How does a small protein hold a surface that is greasy in the middle and charged around the edges? On this target, F42, F70, I98 and W115 offer hydrophobic footing. Around them lie acids such as E97, E118 and E185, and lysines such as K156 and K219. A binder must cover the first group without burying the second unpaired.

The target is a diphthamide synthase domain-containing protein, possibly one domain of it. The binder is a 77-residue minibinder built from helices. Every structure and binding outcome described here is computed by a model; none has been measured.

Target sequence: MMSNAAMLWTGGKDSSLALYEAKLLGYEVKSLVTFVPPGPEFLAHPISFMKYQAEAIGLPHYTLEVNEPFKASYESAIHSLRERHGIDILITGDIAEITADIPNVNSEVKNYPNWIIECSKYSDVKVLTPLWGIDRSKLIDRLLSYKFKVIFSLVKKPWFTIGWLGKEIDRNSLEELQNLSMKTELDVCGEQGEYHTLVLDGPLFKRSISIDKYSKEIKGSLIYIDIQKVSLKNK

Starting binder sequence, the first template: MSEEEQERVRKFFGRQREFMLEEAGLLDDEGLERFNEIFERLEEAIERFDETGELDDDLFFFYKEARLALSFEVYSR

The predicted pose of the binder on its target:
Amino acid sequence: MMSNAAMLWTGGKDSSLALYEAKLLGYEVKSLVTFVPPGPEFLAHPISFMKYQAEAIGLPHYTLEVNEPFKASYESAIHSLRERHGIDILITGDIAEITADIPNVNSEVKNYPNWIIECSKYSDVKVLTPLWGIDRSKLIDRLLSYKFKVIFSLVKKPWFTIGWLGKEIDRNSLEELQNLSMKTELDVCGEQGEYHTLVLDGPLFKRSISIDKYSKEIKGSLIYIDIQKVSLKNK
Amino acid sequence: MSEEEQERVRKFFGRQREFMLEEAGLLDDEGLERFNEIFERLEEAIERFDETGELDDDLFFFYKEARLALSFEVYSR
Repeated sequence: MMSNAAMLWTGGKDSSLALYEAKLLGYEVKSLVTFVPPGPEFLAHPISFMKYQAEAIGLPHYTLEVNEPFKASYESAIHSLRERHGIDILITGDIAEITADIPNVNSEVKNYPNWIIECSKYSDVKVLTPLWGIDRSKLIDRLLSYKFKVIFSLVKKPWFTIGWLGKEIDRNSLEELQNLSMKTELDVCGEQGEYHTLVLDGPLFKRSISIDKYSKEIKGSLIYIDIQKVSLKNK
Repeated sequence: MSEEEQERVRKFFGRQREFMLEEAGLLDDEGLERFNEIFERLEEAIERFDETGELDDDLFFFYKEARLALSFEVYSR
């Protein structure tokens, strides 16, 4: 029986990398899914931008509303994915948020609970966590080796300044992140929320994304790109 | 759980607590009230970890709920 896998899509580096890793593992991912609040658009990962990413990849994109109480709402949304779309595998780009140097780490390691696994516990939806247990230092190297084009879309004070917005993750910016991490408590992969990213291109993209017009905005300690115009470009 | 692992957990949630309190400063009174109900449970779970050294599922789930509440209020238009 052929499985129907969907990727939990955030638009950033982790979900993009996880999608590709799932493909390398032999899964045929048939859709992208985003759980969204009612109403407003996300600053770092705007839903409207995700629609361009889905088009560039060539997959349908479903959004499902979630709200408080969050656990029950996520459980209901996951049930709806199974019922309405026949999804029986849900892939998440989650990594273990607290790193441990544990030998023989694999997808079955139980050192840290996973929110999506918990919310799927009584469903017929299996959860795949392709990035779980991979060394944080190696995740960005994988992005670079797979030739993902990834930009900083939201960064936080005090680690970052406005000049970081729109920079690509590359060997130079990785070196800058590593230097900051040595001087501060910055997580190089931004897994503590220090920065957020948007993917503009990668191995599963049939077209690349160009951000044709944007402004740089500040909301408290948050420094982010407000995207105003996007186009898809042939590769 | 080793002492090294306990220290990593303590540092992670300590940093997350600081980030969340700073971000909560951006909420209006109504949003702060909603967040504080969730955040109080997270703080109690952190205290239990500090006392027992045992990482339970409640700590991570309350953290995720607090993160979602802030994301929907602070990281949106």

### Candidate 1: F19R

If you tried F19R in the binder, what outcome for binding would you anticipate? An improvement, by prediction, and R19 enters the template. On helix 1, F19 lies against the target's W159 and Q192. R19 keeps both partners, hydrogen-bonding to Q192, and adds a salt bridge with E194 and a hydrogen bond to the backbone of E185. Elsewhere, binder K64 loses its salt bridge with E97. A likely reason for the gain is that a large greasy ring suits this polar, charged patch poorly.

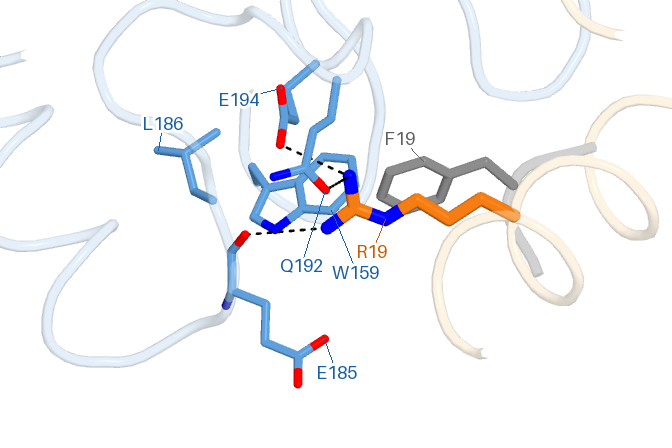
F19R in the binder, with the old side chain in gray, the new one in orange and target residues W159, E185, L186, Q192 and E194 in blue. Here and below, any dashes link polar atoms that lie close in one sampled model; a bond that most other predictions lack is treated as absent in the text.

### Candidate 2: E5R + R8K + F12V + E65R

Does the E5R + R8K + F12V + E65R variant weaken or strengthen the predicted association with the target? It does neither, so the template stays. On helix 1, E5 hydrogen-bonds to S107, while R5 forms a salt bridge with E108. K8 stays against I102, as R8 does. V12 keeps I98 but loses E97 and Q192. On helix 3, R65 gives up F70 and W115 for a salt bridge with E68. Perhaps new charge pairing offsets the lost hydrophobic contact, though the group cannot show which substitution does what.

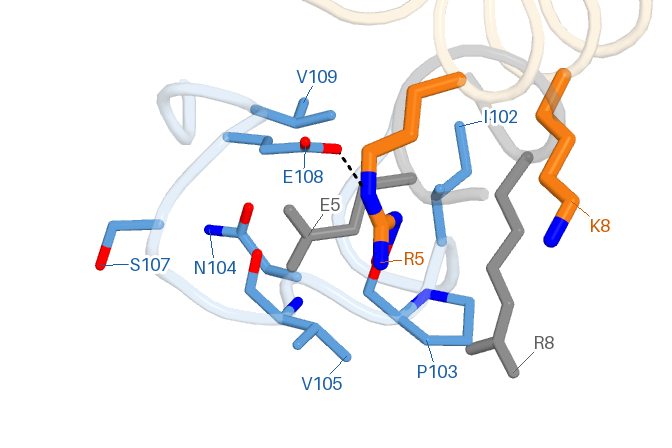
E5R and R8K in the binder, near target residues I102, P103, N104, V105, S107, E108 and V109.

### Candidate 3: D58E + S71Y + E73N + S76T

Is D58E + S71Y + E73N + S76T a neutral change as far as predicted binding goes? No, it's beneficial, and all four substitutions join the template. Three are on helix 3. Residue 58 has no steady target contact before or after. S71 only grazes F42, whereas Y71 lies against it. E73 has little more than a brush with K219; N73 hydrogen-bonds to E68. In the C-terminal tail, T76 keeps S76's contact with F42 and its backbone hydrogen bond to K219, and adds P40 and E41. The extra contact around F42 may help, but the four arrive together and none can claim the gain.

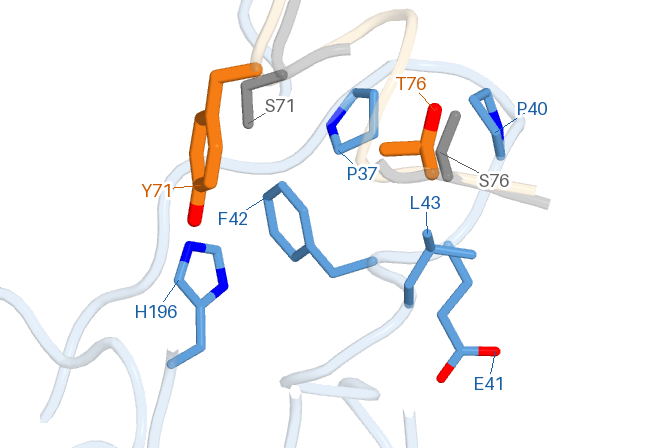
S76T and S71Y in the binder, near target residues P37, P40, E41, F42, L43 and H196.

### Candidate 4: Y71R

Would Y71R help or hurt the predicted interaction with the target? Neither, really, and Y71 stays in the template. Both side chains rest against F42 from helix 3. Arginine's long side chain can cover an aromatic ring much as tyrosine does, which may be why the swap costs nothing clear. An aromatic residue is therefore not strictly required here.

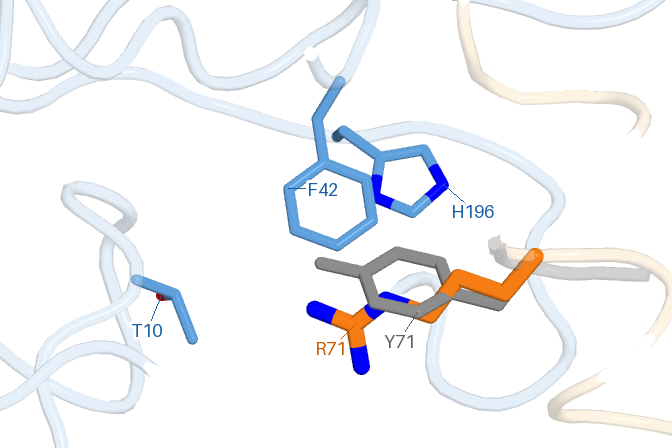
Y71R in the binder, near target residues T10, F42 and H196.

### Candidate 5: R19F + L21F + Y75F + T76G

Tell me whether R19F + L21F + Y75F + T76G affects how the binder is predicted to bind the target. It seems to: binding weakens, and the template is kept. F19 holds W159 and Q192 but loses the links to E185 and E194. Residue 21, also on helix 1, has no steady contact either way. In the tail, F75 keeps L154 and L222 but leaves H196, and G76 loses the backbone hydrogen bond to K219 and most of its hold near F42. Glycine has no side chain to offer, a plausible part of the loss, but the blame cannot be divided.

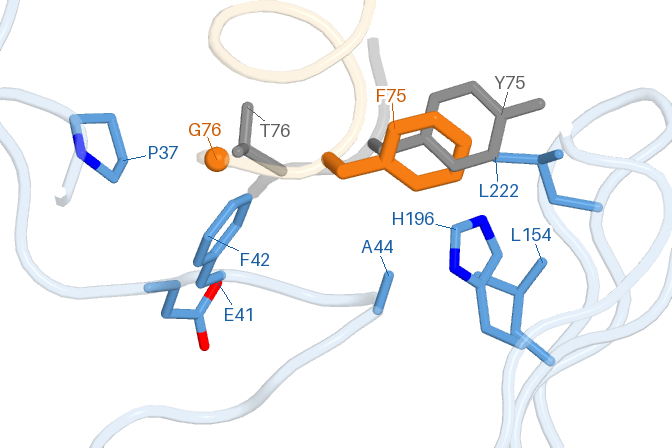
Y75F and T76G in the binder, near target residues P37, E41, F42, A44, L154, H196 and L222.

### Candidate 6: R19A

Summarise the predicted binding consequence of the R19A variant for the target. Unaltered binding, with R19 retained. That is instructive, because A19 keeps none of arginine's contacts with W159, E185, Q192 and E194, and merely grazes K156. Nearby, R15 gains a hydrogen bond to Q192. So the earlier gain from F19R may owe as much to removing phenylalanine as to arginine's new partners.

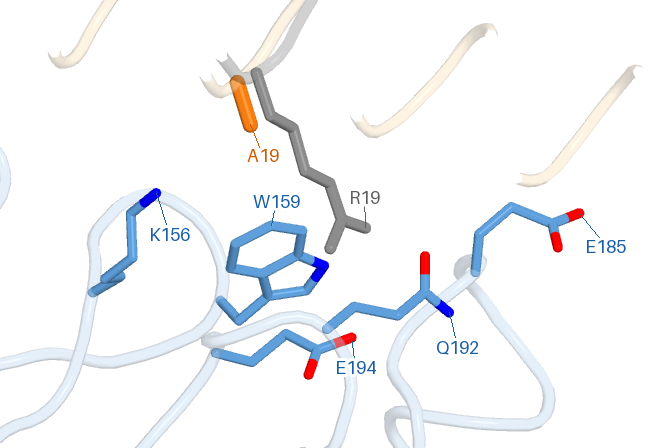
R19A in the binder, near target residues K156, W159, E185, Q192 and E194.

### Candidate 7: E65R + R67I + Y71F + V74L

If you tried E65R + R67I + Y71F + V74L, all on helix 3, what outcome for binding would you anticipate? A decline, and a large one by prediction; the template stands. In it, E65 lies against F70 and W115 and hydrogen-bonds to the backbone of F70 and K71. R67 pairs with E97, Y71 covers F42, and V74 makes a backbone hydrogen bond to K219. The model does not place the variant reliably, so its new contacts can't be read. Replacing R67 with isoleucine does remove a charge that answers E97, one possible factor among four.

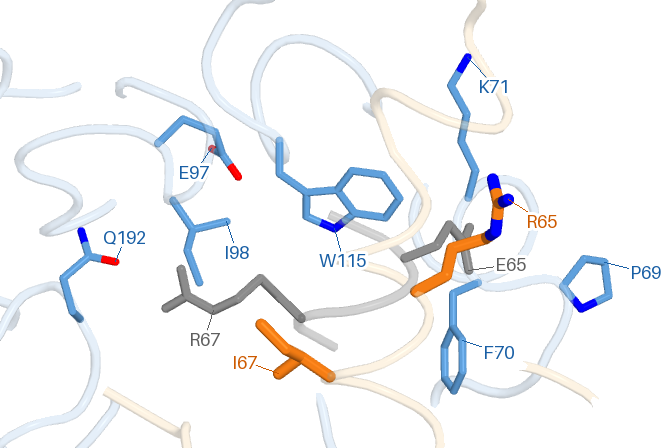
E65R and R67I in the binder, near target residues P69, F70, K71, E97, I98, W115 and Q192.

### Candidate 8: F12W + Y63L + E65D + R77K

Does the F12W + Y63L + E65D + R77K variant weaken or strengthen the binder's predicted association with the target? It weakens it greatly, and the template is unchanged. W12 keeps I98 but drops E97 and Q192. On helix 3, L63 cannot make Y63's hydrogen bond to E97, and the shorter D65 loses W115 while keeping F70. K77, in the tail, preserves R77's contacts, including the salt bridge with D226. The lost polar partner for E97 may contribute, but the substitutions are not separated.

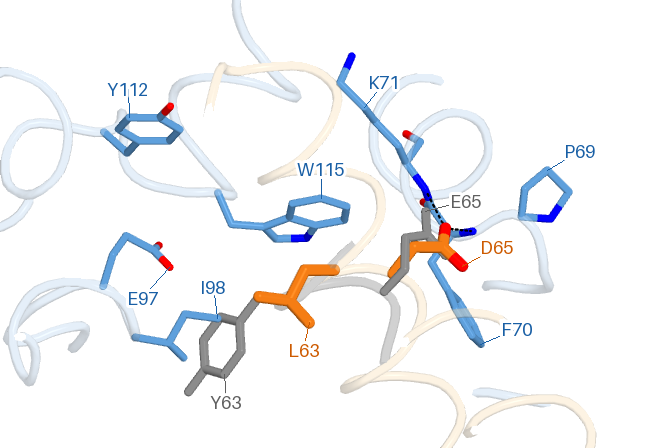
E65D and Y63L in the binder, near target residues P69, F70, K71, E97, I98, Y112 and W115.

### Candidate 9: E22D

Is E22D a neutral change as far as predicted binding goes? Yes, neutral, and E22 remains. On helix 1, both acids make only marginal contact with S221. The charge is the same and little rests on this position, so a shorter side chain has little to lose.

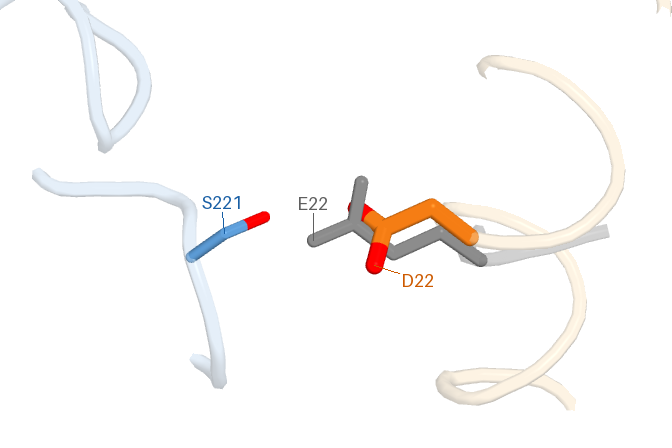
E22D in the binder, near target residue S221.

### Candidate 10: R34N + E54N + L68V + Y75I

Would R34N + E54N + L68V + Y75I help or hurt the predicted interaction with the target? Hurt, so the template is kept. On helix 2, R34 has a salt bridge with E68; N34 has only a hydrogen bond. Residue 54, in a loop, has no steady contact in either form. On helix 3, V68 keeps F70 and Y74 but loses W115. In the tail, I75 holds L154 and L222 but not H196. Smaller or uncharged side chains give up contact at three places, which together may explain the decline.

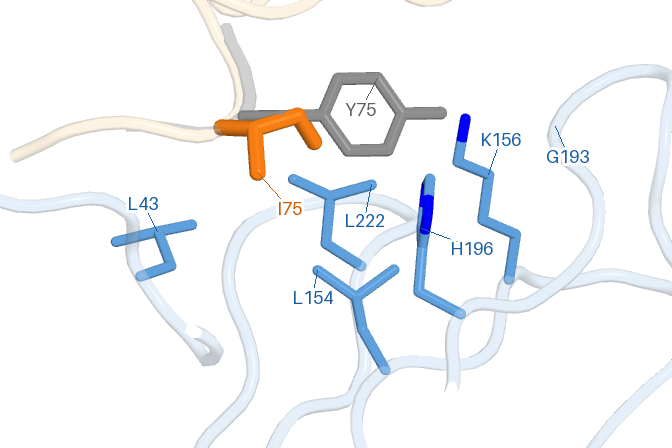
Y75I in the binder, near target residues L43, L154, K156, G193, H196 and L222.

### Candidate 11: Q16T + E54H + F60T + T76E

Tell me whether Q16T + E54H + F60T + T76E affects how the binder is predicted to bind the target. It seems to: binding weakens severely, and the template holds. T16, on helix 1, loses the hydrogen bond to Q192. H54 touches nothing steadily, like E54. On helix 3, F60 spans Y112, P113, W115 and E118; T60 keeps only Y112. E76 gives up F42 and the backbone hydrogen bond to K219 for G39. Losing a broad aromatic side chain at 60 is a reasonable suspect, though not an isolated one.

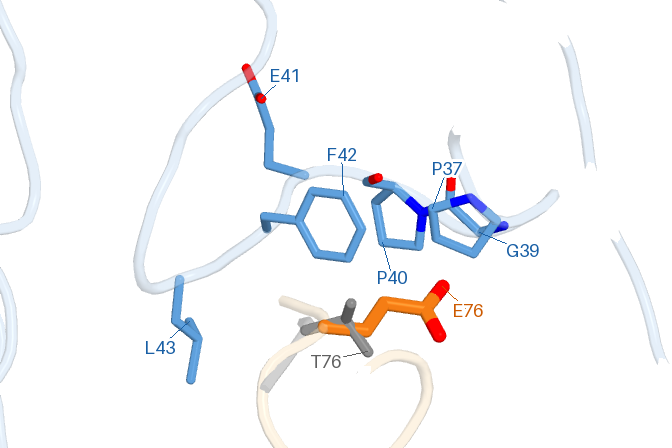
T76E in the binder, near target residues P37, G39, P40, E41, F42 and L43.

### Candidate 12: E5H + R15N + E54N + E65M

Summarise the predicted binding consequence of the E5H + R15N + E54N + E65M variant for the target. Reduced binding, and no change to the template. H5 gains hydrogen bonds to E108 and Y112, where E5 makes only slight contact. N15, also on helix 1, still touches E185 but loses R15's salt bridges with D101 and E185. Residue 54 is again without steady contact. M65 keeps W115 but loses F70 and the backbone hydrogen bonds there. Uncharged asparagine cannot answer two acids, which may outweigh the gain at 5.

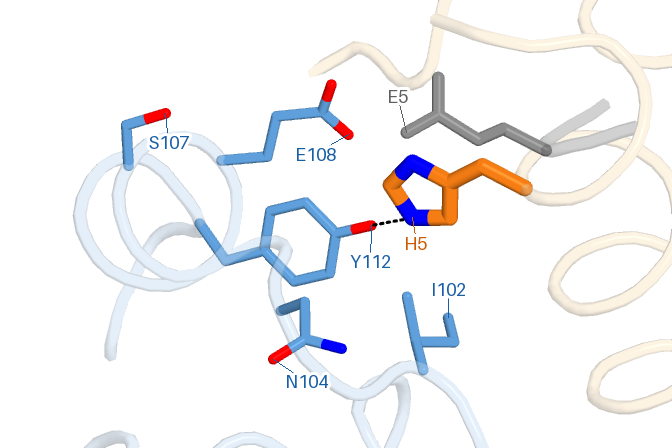
E5H in the binder, near target residues I102, N104, S107, E108 and Y112.

### Candidate 13: F72W

If you tried F72W in the binder, what outcome for binding would you anticipate? Essentially no change, by prediction, and F72 stays. On helix 3, W72 keeps every contact of F72, with V36, P37, F42, V66 and F70, then adds F35 and a hydrogen bond to the backbone of V66. Both are large aromatics, which suits this greasy pocket. Meanwhile F60 loses W115 and E118, a possible offset.

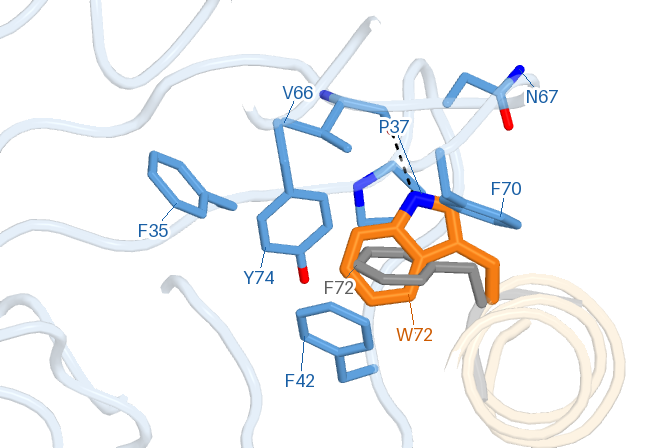
F72W in the binder, near target residues F35, P37, F42, V66, N67, F70 and Y74.

### Candidate 14: K64E

Does the K64E variant weaken or strengthen the binder's predicted association with the target? It does neither, and K64 is retained. On helix 3, K64 has a salt bridge with E97 and lies against W115. E64 keeps W115 but cannot pair with another acid. One would expect a cost; the contacts don't explain why none appears.

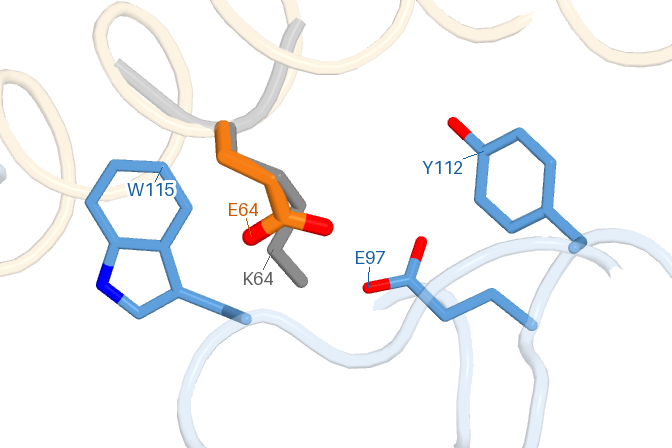
K64E in the binder, near target residues E97, Y112 and W115.

### Candidate 15: R8Y

Is R8Y a neutral change as far as predicted binding goes? Yes, neutral, so R8 stays. On helix 1, R8 rests against I102 and P103; Y8 keeps I102 and exchanges P103 for I98 and A100. Both side chains are long enough to cover hydrophobic surface, which may be why either serves.

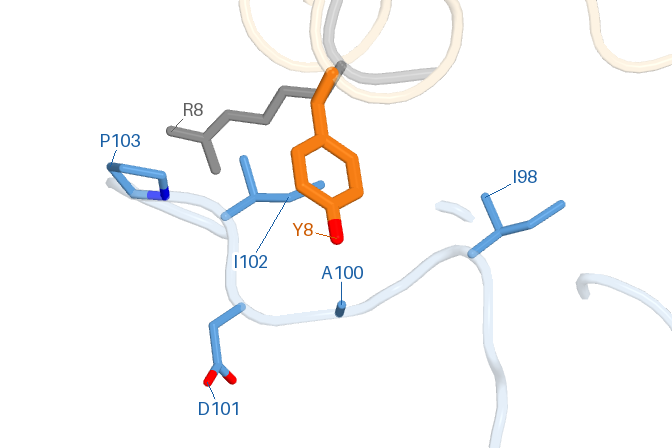
R8Y in the binder, near target residues I98, A100, D101, I102 and P103.

### The design that emerges

The best design is the template after candidate 3: the starting binder plus F19R, D58E, S71Y, E73N and S76T. It is predicted to bind better than the start.

Final binder sequence: MSEEEQERVRKFFGRQRERMLEEAGLLDDEGLERFNEIFERLEEAIERFDETGELDDELFFFYKEARLALYFNVYTR

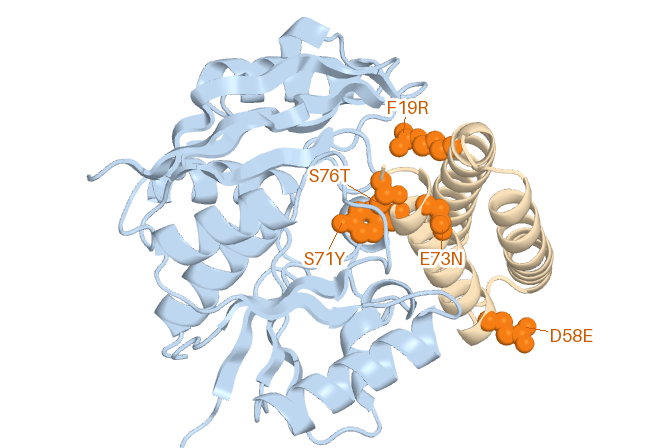
The whole final complex, target pale blue and binder pale orange, with the side chains that differ from the start shown as orange spheres.

### What this target wants from a binder

The predictions favor a greasy face on helix 3. F60, L68 and F72 cover the surface from F42 to W115. Position 72 accepts either large aromatic tried, while shrinking 60 or 68 appears only in groups that decline. Position 71 tolerates tyrosine or arginine over F42.

Around that face, the target's acids favor positive or hydrogen-bonding partners: R15 for D101 and E185, R34 for E68, and Y63 and R67 for E97. Their losses also come in mixed groups, so each one's weight is uncertain. K64 looks dispensable. At 19, arginine and alanine are predicted to serve equally, and phenylalanine is best avoided.

In the tail, Y75 and T76 are safest left alone, since changes there occur only in weakened groups. E65 is less clear: arginine there is tolerated in one group, but arginine, aspartate and methionine each appear in groups that decline. Positions 8 and 22 are forgiving.